Interviewer: The target is a VOC family protein from Staphylococcus. What chemical problem does its site pose?

Designer: It mixes greasy and charged groups on neighbouring strands. A binder has to cover aromatic and aliphatic side chains while accommodating the glutamates and arginines among them. Every structure and outcome here comes from computed models, not from measurement.

Interviewer: The target sequence is: MDIIANSIFVENQEEALQFYTNVLGFKKKRDEPVGEGFRWLTLVSPTHQDGTELILEPNGNPISKDYQERLYEAGIPITMFGVKDVQQTYETLLESNVNFKVTPTTMGSVRMAIFDDTCGNLIQIIEN

The starting minibinder, 64 residues long, is: QSQEEKDRRAAVELGRVAVFLARIGFDDLDAARELFSRILKENGSKNEEIVDRAVDLLKELLNQ

Modelled complex:
Amino acid sequence: MDIIANSIFVENQEEALQFYTNVLGFKKKRDEPVGEGFRWLTLVSPTHQDGTELILEPNGNPISKDYQERLYEAGIPITMFGVKDVQQTYETLLESNVNFKVTPTTMGSVRMAIFDDTCGNLIQIIEN
Amino acid sequence: QSQEEKDRRAAVELGRVAVFLARIGFDDLDAARELFSRILKENGSKNEEIVDRAVDLLKELLNQ
Repeated sequence: MDIIANSIFVENQEEALQFYTNVLGFKKKRDEPVGEGFRWLTLVSPTHQDGTELILEPNGNPISKDYQERLYEAGIPITMFGVKDVQQTYETLLESNVNFKVTPTTMGSVRMAIFDDTCGNLIQIIEN
Repeated sequence: QSQEEKDRRAAVELGRVAVFLARIGFDDLDAARELFSRILKENGSKNEEIVDRAVDLLKELLNQ
């Protein structure tokens, strides 16, 4: 069984696309208009372009919106990404005015941080 | 890439799109079919049976 795709909920797909590509360095893979201003919009890691796709999913479903909002208000990350160096990623993202809920901290032999993606989510990064 | 591989990739993507449309509450089946046909072509497939199966899946998900 393979993980081929996963969703992250977003309020505005175009704003999320700009943040995830220009700030976080993901690459757009799929982009199809679906009507009502929505898009079939997916990203991949530049280093794994045939890998798992991240779906930028509109939070228009009340279930999805409530889930996203409750996690955010609780200070709980909705998902996590692996990076090679959390401190270096932190410094790079600060230069793009990204807000961190948790600045780099040690978890055993690795570091982690948590940032606000400006799309209604908190994101954990961890060294992998 | 063989025609069979293009058909397979199209089928995988259309299955994902059908579930995505159901999750966001998109219930315009005529518009959905047109979208599925566009994505089928972009994957280099001409097998419209895949579009028929994606429409059937979307119908089932919307009715549940």

How do they meet?

Designer: The binder's first helix lays Glu13, Arg16, Val17 and Phe20 around target Trp40. Its second helix runs beside target Glu32, Pro33 and Val34.

Interviewer: Mutations always refer to the binder, and round one is Arg23Tyr. This first-helix arginine forms a salt bridge with target Glu57 and a backbone hydrogen bond to Asn61. Does the mutation enhance binding?

Designer: Yes, it is predicted to, and it is kept. Tyrosine rests against target Phe9, Asn61 and Ser64, hydrogen bonding to Ser64 and the Pro58 backbone. Binder Arg16 also switches its salt bridge from target Glu53 to Glu57, so the benefit may come from reaching new surface while Glu57 stays paired.

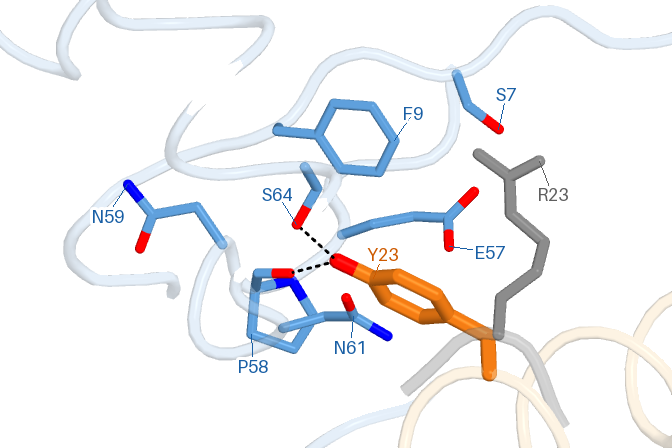
Arg23Tyr, with the old side chain gray, the new one orange, and target residues including Phe9, Glu57 and Ser64 blue. Throughout, dashed lines are the polar contacts of just the one model drawn; the discussion ignores those that don't recur across predictions.

Interviewer: Round two, Tyr23Phe, removes the hydroxyl from that ring. Gain, loss or neutral?

Designer: Neutral, by prediction, so tyrosine stays. Phenylalanine lacks the hydrogen bonds to target Pro58 and Ser64 but touches Phe9, Asn61, Ile63 and Ser64. The ring's packing probably matters more than its hydroxyl.

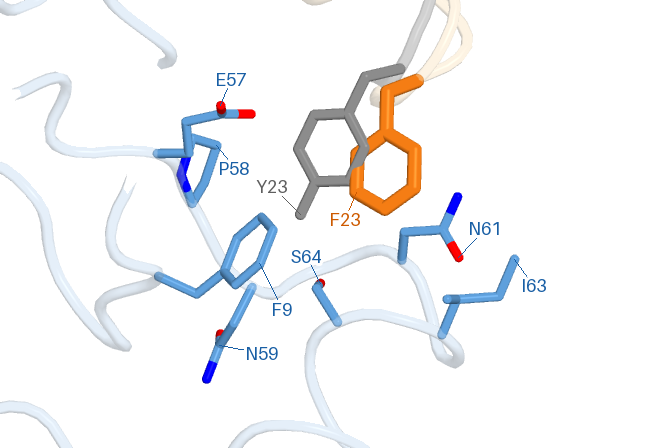
Tyr23Phe beside target Phe9, Asn61, Ile63 and Ser64.

Interviewer: Round three is Glu42Arg, where a second-helix glutamate sits near the like charge of target Glu32. What's the likely effect?

Designer: Likely no real change in predicted binding, and it isn't kept. Arginine forms a salt bridge with target Glu32, but such pairs can be worth little when water competes for both charges, which may apply here.

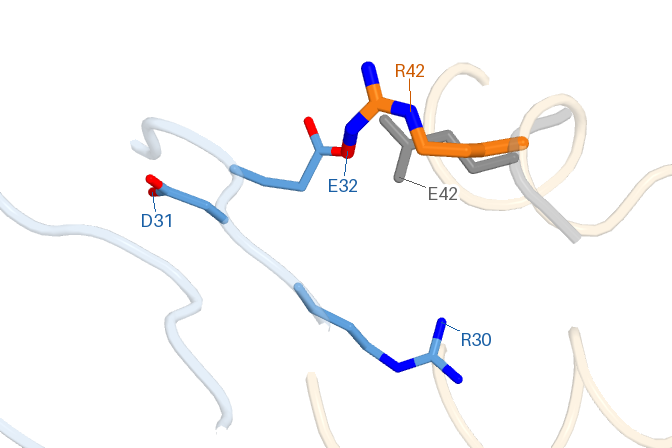
Glu42Arg with target Arg30, Asp31 and Glu32.

Interviewer: In round four, Phe20Trp enlarges a first-helix ring lying against target Arg39, Trp40, Glu57 and Pro58. Is that neutral for binding?

Designer: No, it's predicted to be detrimental, so phenylalanine remains. Tryptophan keeps those neighbours and adds target Val34, so the contacts don't explain the loss. Perhaps the bigger ring fits less comfortably.

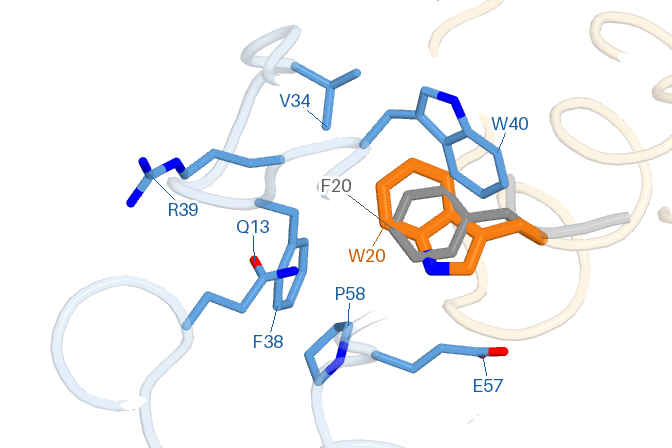
Phe20Trp among target Val34, Arg39, Trp40, Glu57 and Pro58.

Interviewer: Round five is Val12Trp, at a first-helix valine that only grazes target Ile4. Does it enhance binding?

Designer: No, it reduces modelled binding and is dropped. Tryptophan reaches target Ile4, Ala5 and Glu53, while binder Phe20 loses touch with target Glu57. Bulk at the edge may disturb the seating of the centre.

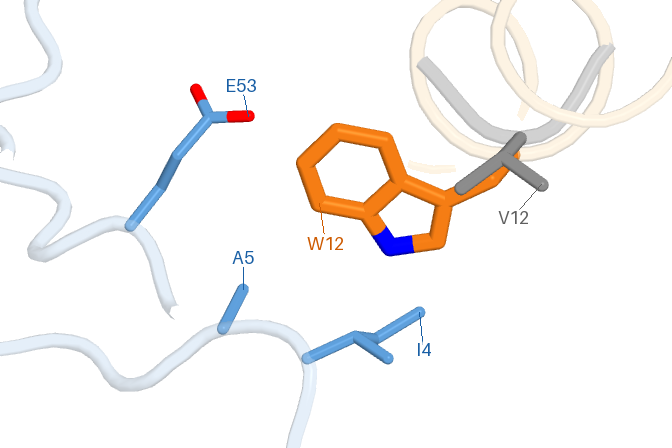
Val12Trp near target Ile4, Ala5 and Glu53.

Interviewer: Round six is Glu13Asp. The glutamate makes a salt bridge with target Arg30 and a hydrogen bond to Trp40. How would you label this one?

Designer: A large predicted loss, so glutamate stays. The binder can no longer be placed reliably on the target, leaving no new contacts to describe. Aspartate has the same charge but is one carbon shorter, which suggests that the carboxylate needs the longer reach to meet both partners.

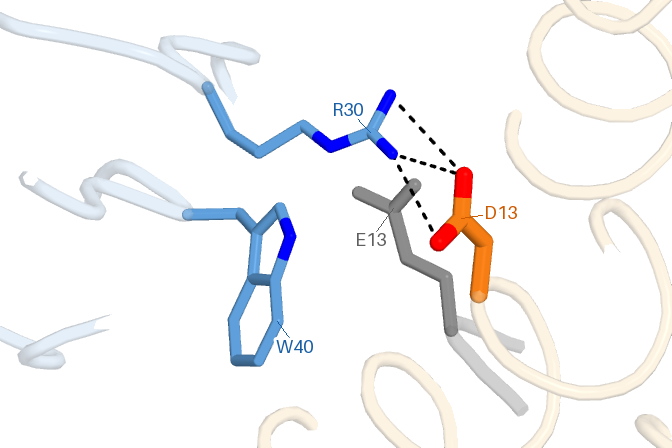
Glu13Asp with target Arg30 and Trp40.

Interviewer: Round seven combines Glu13Asp/Arg16Val/Ile24Met/Phe26Leu. What do the old residues touch, and what's the likely effect?

Designer: Binder Glu13 holds target Arg30 and Trp40, and binder Arg16 meets target Ser7, Trp40, Ile55 and Glu57. Further along that helix, Ile24 covers target Phe38 and Pro58, while Phe26 in the binder's loop leans on target Val34. A large loss in binding is predicted, again without a trustworthy arrangement, and the set is discarded. Glu13Asp alone could account for that, so the other mutations can't be judged.

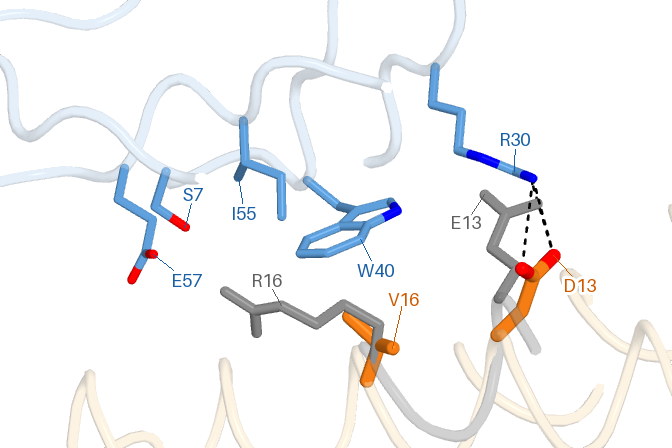
Arg16Val and Glu13Asp with target Ser7, Arg30, Trp40, Ile55 and Glu57.

Interviewer: Round eight combines Arg16Met/Tyr23Arg/Glu42Arg/Asn43His. Going in, Arg16 pairs with target Glu57 and Tyr23 lies against target Phe9. On the second helix, Glu42 is near target Glu32 and Asn43 just brushes target Arg30. Is the combination neutral?

Designer: No, it's predicted to be beneficial and becomes the best design so far. Met16 lies against target Ile4 and Trp40. Arg23 takes over the salt bridge to target Glu57 and the hydrogen bond to Ser7. Arg42 pairs with target Glu32, and His43 remains marginal. Binder positions 16 and 23 may work together, with a single arginine serving target Glu57, but no one mutation can take the credit.

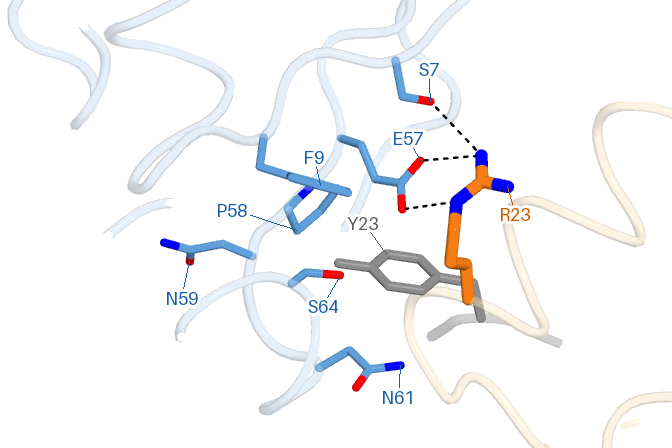
Tyr23Arg with target Ser7, Phe9, Glu57 and Asn61.

Interviewer: Round nine is Ala31Lys, at a second-helix position without lasting target contact. Does it enhance binding?

Designer: No, predicted binding is essentially unaltered, and alanine stays. Lysine finds no steady partner either, which probably explains the indifference.

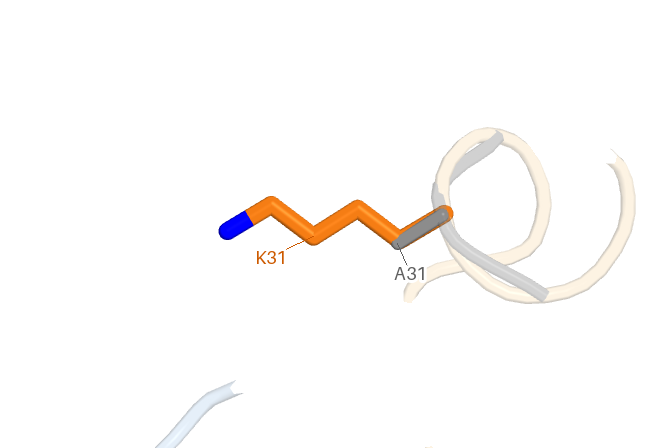
Ala31Lys, with no target residue near enough to draw.

Interviewer: Round ten is Phe20Val/Leu21Glu/Arg23Lys/Ile39Val. Phe20 sits on the patch around target Trp40, its neighbour Leu21 touches target Val34, and Arg23 holds target Ser7 and Glu57. Ile39, on the second helix, meets target Glu32. Gain, loss or neutral?

Designer: A large loss in computed binding, and none of it is kept. Val20 touches target Phe38 but gives up Arg39 and Pro58. Glu21 leaves target Val34 for Phe38, Lys23 keeps the salt bridge but misses target Ser7, and Val39 scarcely reaches target Glu32. Thinner packing and a charge beside a greasy surface are plausible causes, though their shares can't be separated.

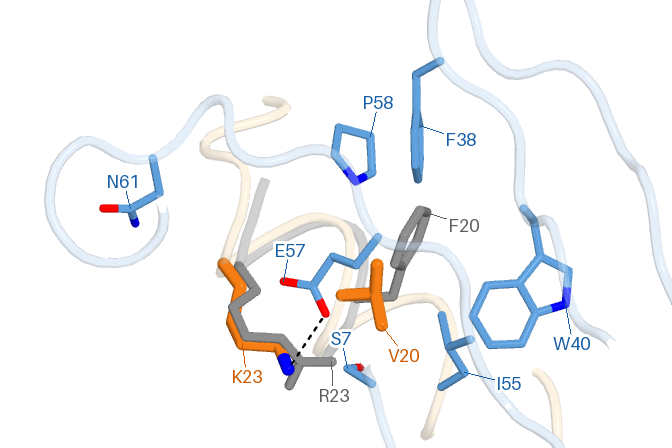
Phe20Val and Arg23Lys with target Ser7, Phe38, Trp40, Glu57 and Pro58.

Interviewer: Round eleven is Lys6Arg, early in the first helix, where lysine has no regular partner on the target. What's the likely effect?

Designer: No real change in binding is expected, so lysine remains. Arginine preserves the charge and likewise makes no lasting contact, so the interface presumably feels little difference.

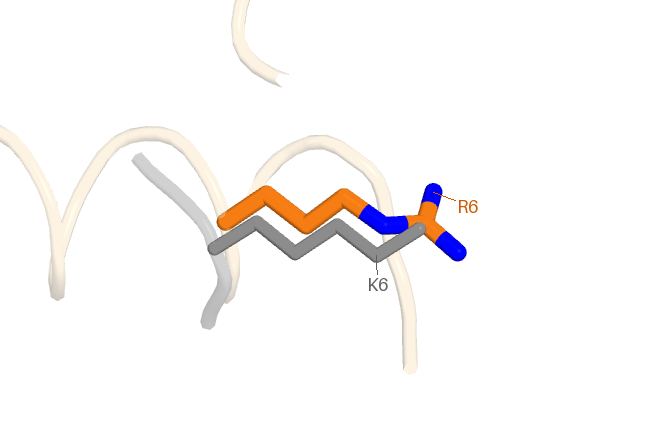
Lys6Arg, with no target residue close enough to show.

Interviewer: Round twelve is Arg38Glu. This second-helix arginine pairs with target Glu32 and hydrogen bonds to the Pro33 backbone. Is the change neutral?

Designer: No, it's modelled as detrimental, and arginine is retained. Glutamate makes no stable contact with the target. That probably reflects both its charge, which repels target Glu32, and its inability to donate the hydrogen bond.

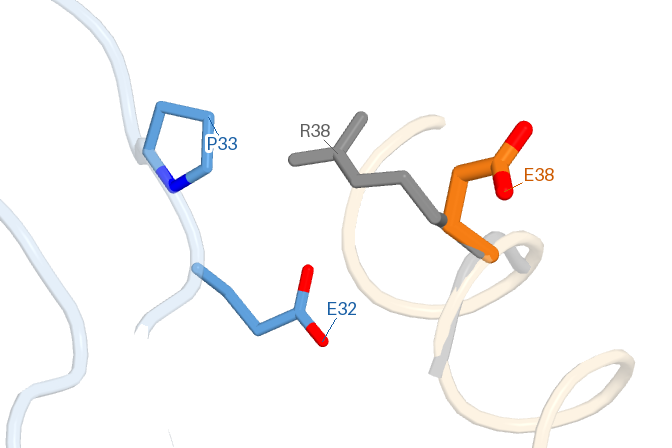
Arg38Glu beside target Glu32 and Pro33.

Interviewer: Round thirteen, Arg23Met, replaces the arginine that meets target Ser7, Glu57 and Asn61. Does it enhance binding?

Designer: No, it reduces predicted binding, so arginine stays. Methionine still touches target Glu57 and Asn61, but the salt bridge and the Ser7 hydrogen bond disappear, and binder Met16 slips off target Ile4. It seems to offer neither arginine's polar bonds nor the aromatic rings' reach to target Phe9.

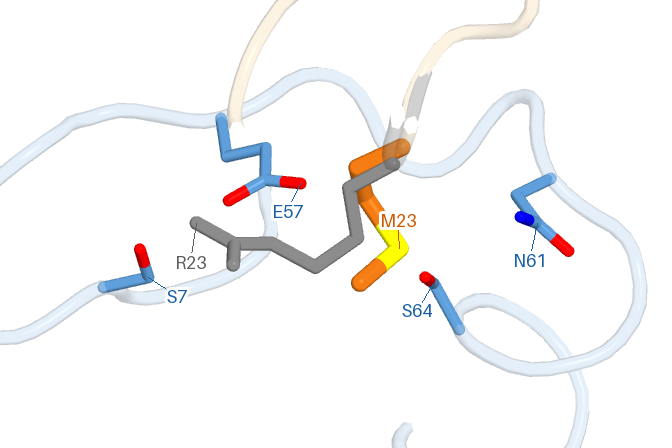
Arg23Met with target Ser7, Glu57, Asn61 and Ser64.

Interviewer: Round fourteen is Leu35Asn, at a second-helix leucine resting against target Glu32 and Val34. Which label does it get?

Designer: A predicted loss, and it is set aside. Asparagine touches target Val34 and hydrogen bonds to its backbone, but loses Glu32. The new bond may not repay the cost of stripping water from an amide beside a nonpolar side chain.

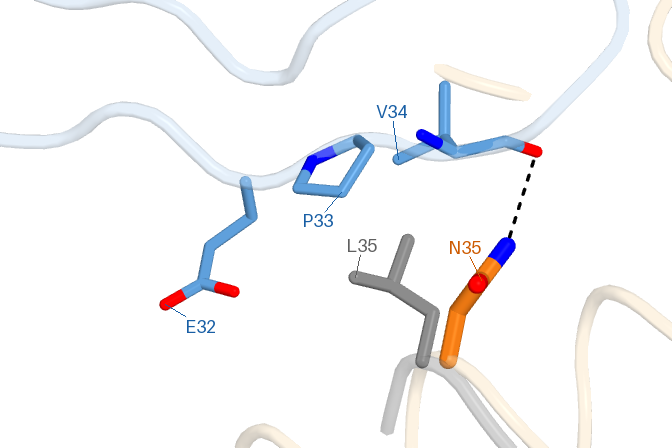
Leu35Asn near target Glu32, Pro33 and Val34.

Interviewer: Round fifteen is Leu35Ala, replacing that same leucine against target Glu32 and Val34. What's the likely effect?

Designer: Likely a gain in predicted binding, and it is carried forward. Alanine keeps the contact with target Val34, while binder Arg38 now settles against target Glu32. A small nonpolar residue may leave that arginine more room. The gain comes even though Asp27 and Asp28 in the binder's loop approach the like charge of target Glu36.

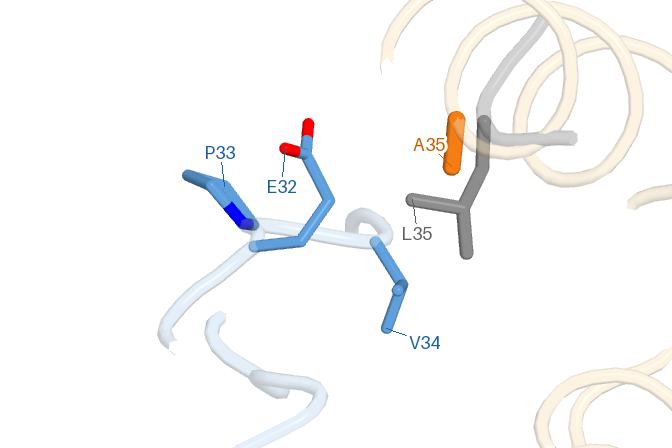
Leu35Ala near target Glu32, Pro33 and Val34.

Interviewer: Round sixteen, Glu13Gln, puts an amide in place of the carboxylate that holds target Arg30 and Trp40. Is that neutral for binding?

Designer: No, it's predicted to be detrimental, so glutamate stays. Glutamine hydrogen bonds to both partners but cannot form the salt bridge, and binder Arg38 also loses its bridge to target Glu32. Taken with the larger loss for aspartate, this suggests that both length and charge matter, length perhaps more.

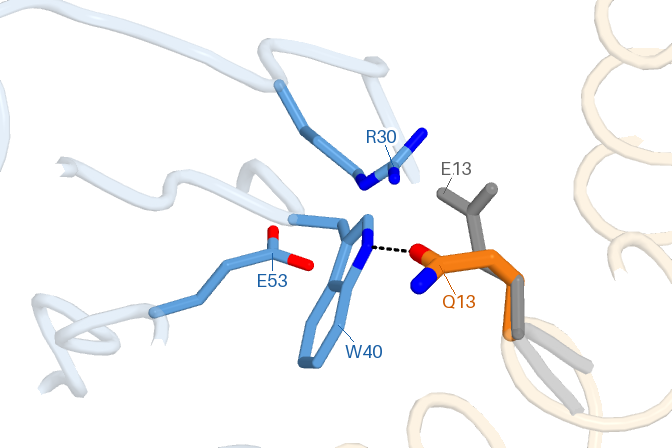
Glu13Gln with target Arg30, Trp40 and Glu53.

Interviewer: Which design comes out best overall?

Designer: The one from round fifteen, carrying Arg16Met/Leu35Ala/Glu42Arg/Asn43His, with position 23 back at its original arginine. It is predicted to bind far better than the start, and its interface is modelled with confidence.

Its sequence is: QSQEEKDRRAAVELGMVAVFLARIGFDDLDAAREAFSRILKRHGSKNEEIVDRAVDLLKELLNQ

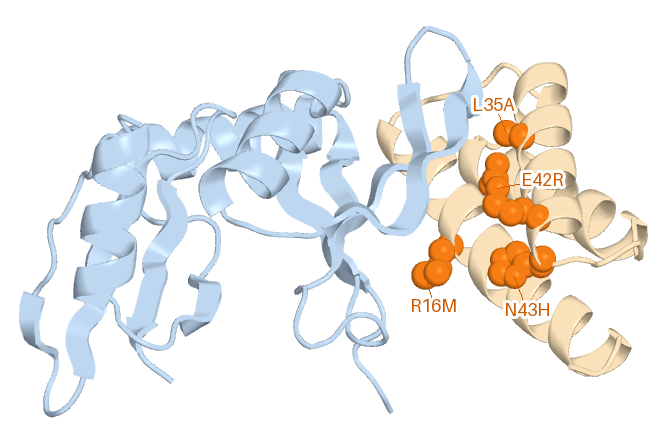
The whole final complex, with the target pale blue, the binder pale orange, and side chains that differ from the start as orange spheres.

Interviewer: So what does this target want from a binder?

Designer: On the first helix, the predictions favor glutamate at 13, with the reach and charge to hold target Arg30 and Trp40, and phenylalanine at 20 over target Trp40, Ile55 and Pro58. They favor arginine at 23 for target Glu57 and Ser7, alongside methionine at binder position 16. When 16 is arginine, an aromatic ring at 23 does better. Binder Val17, Leu21, Ile24 and Phe26 complete the nonpolar face, though none is tested alone.

On the second helix, they favor arginine at 38 for target Glu32 and the Pro33 backbone, with a small nonpolar side chain at binder position 35. Arginine at 42 makes little difference alone, as do the mutations at 6 and 31.

They argue against shortening or neutralizing binder Glu13, putting tryptophan at 12 or 20, methionine at 23 or asparagine at 35, and reversing the charge at 38. On this surface, they favor a side chain of suitable size and charge over one that simply touches more of the target.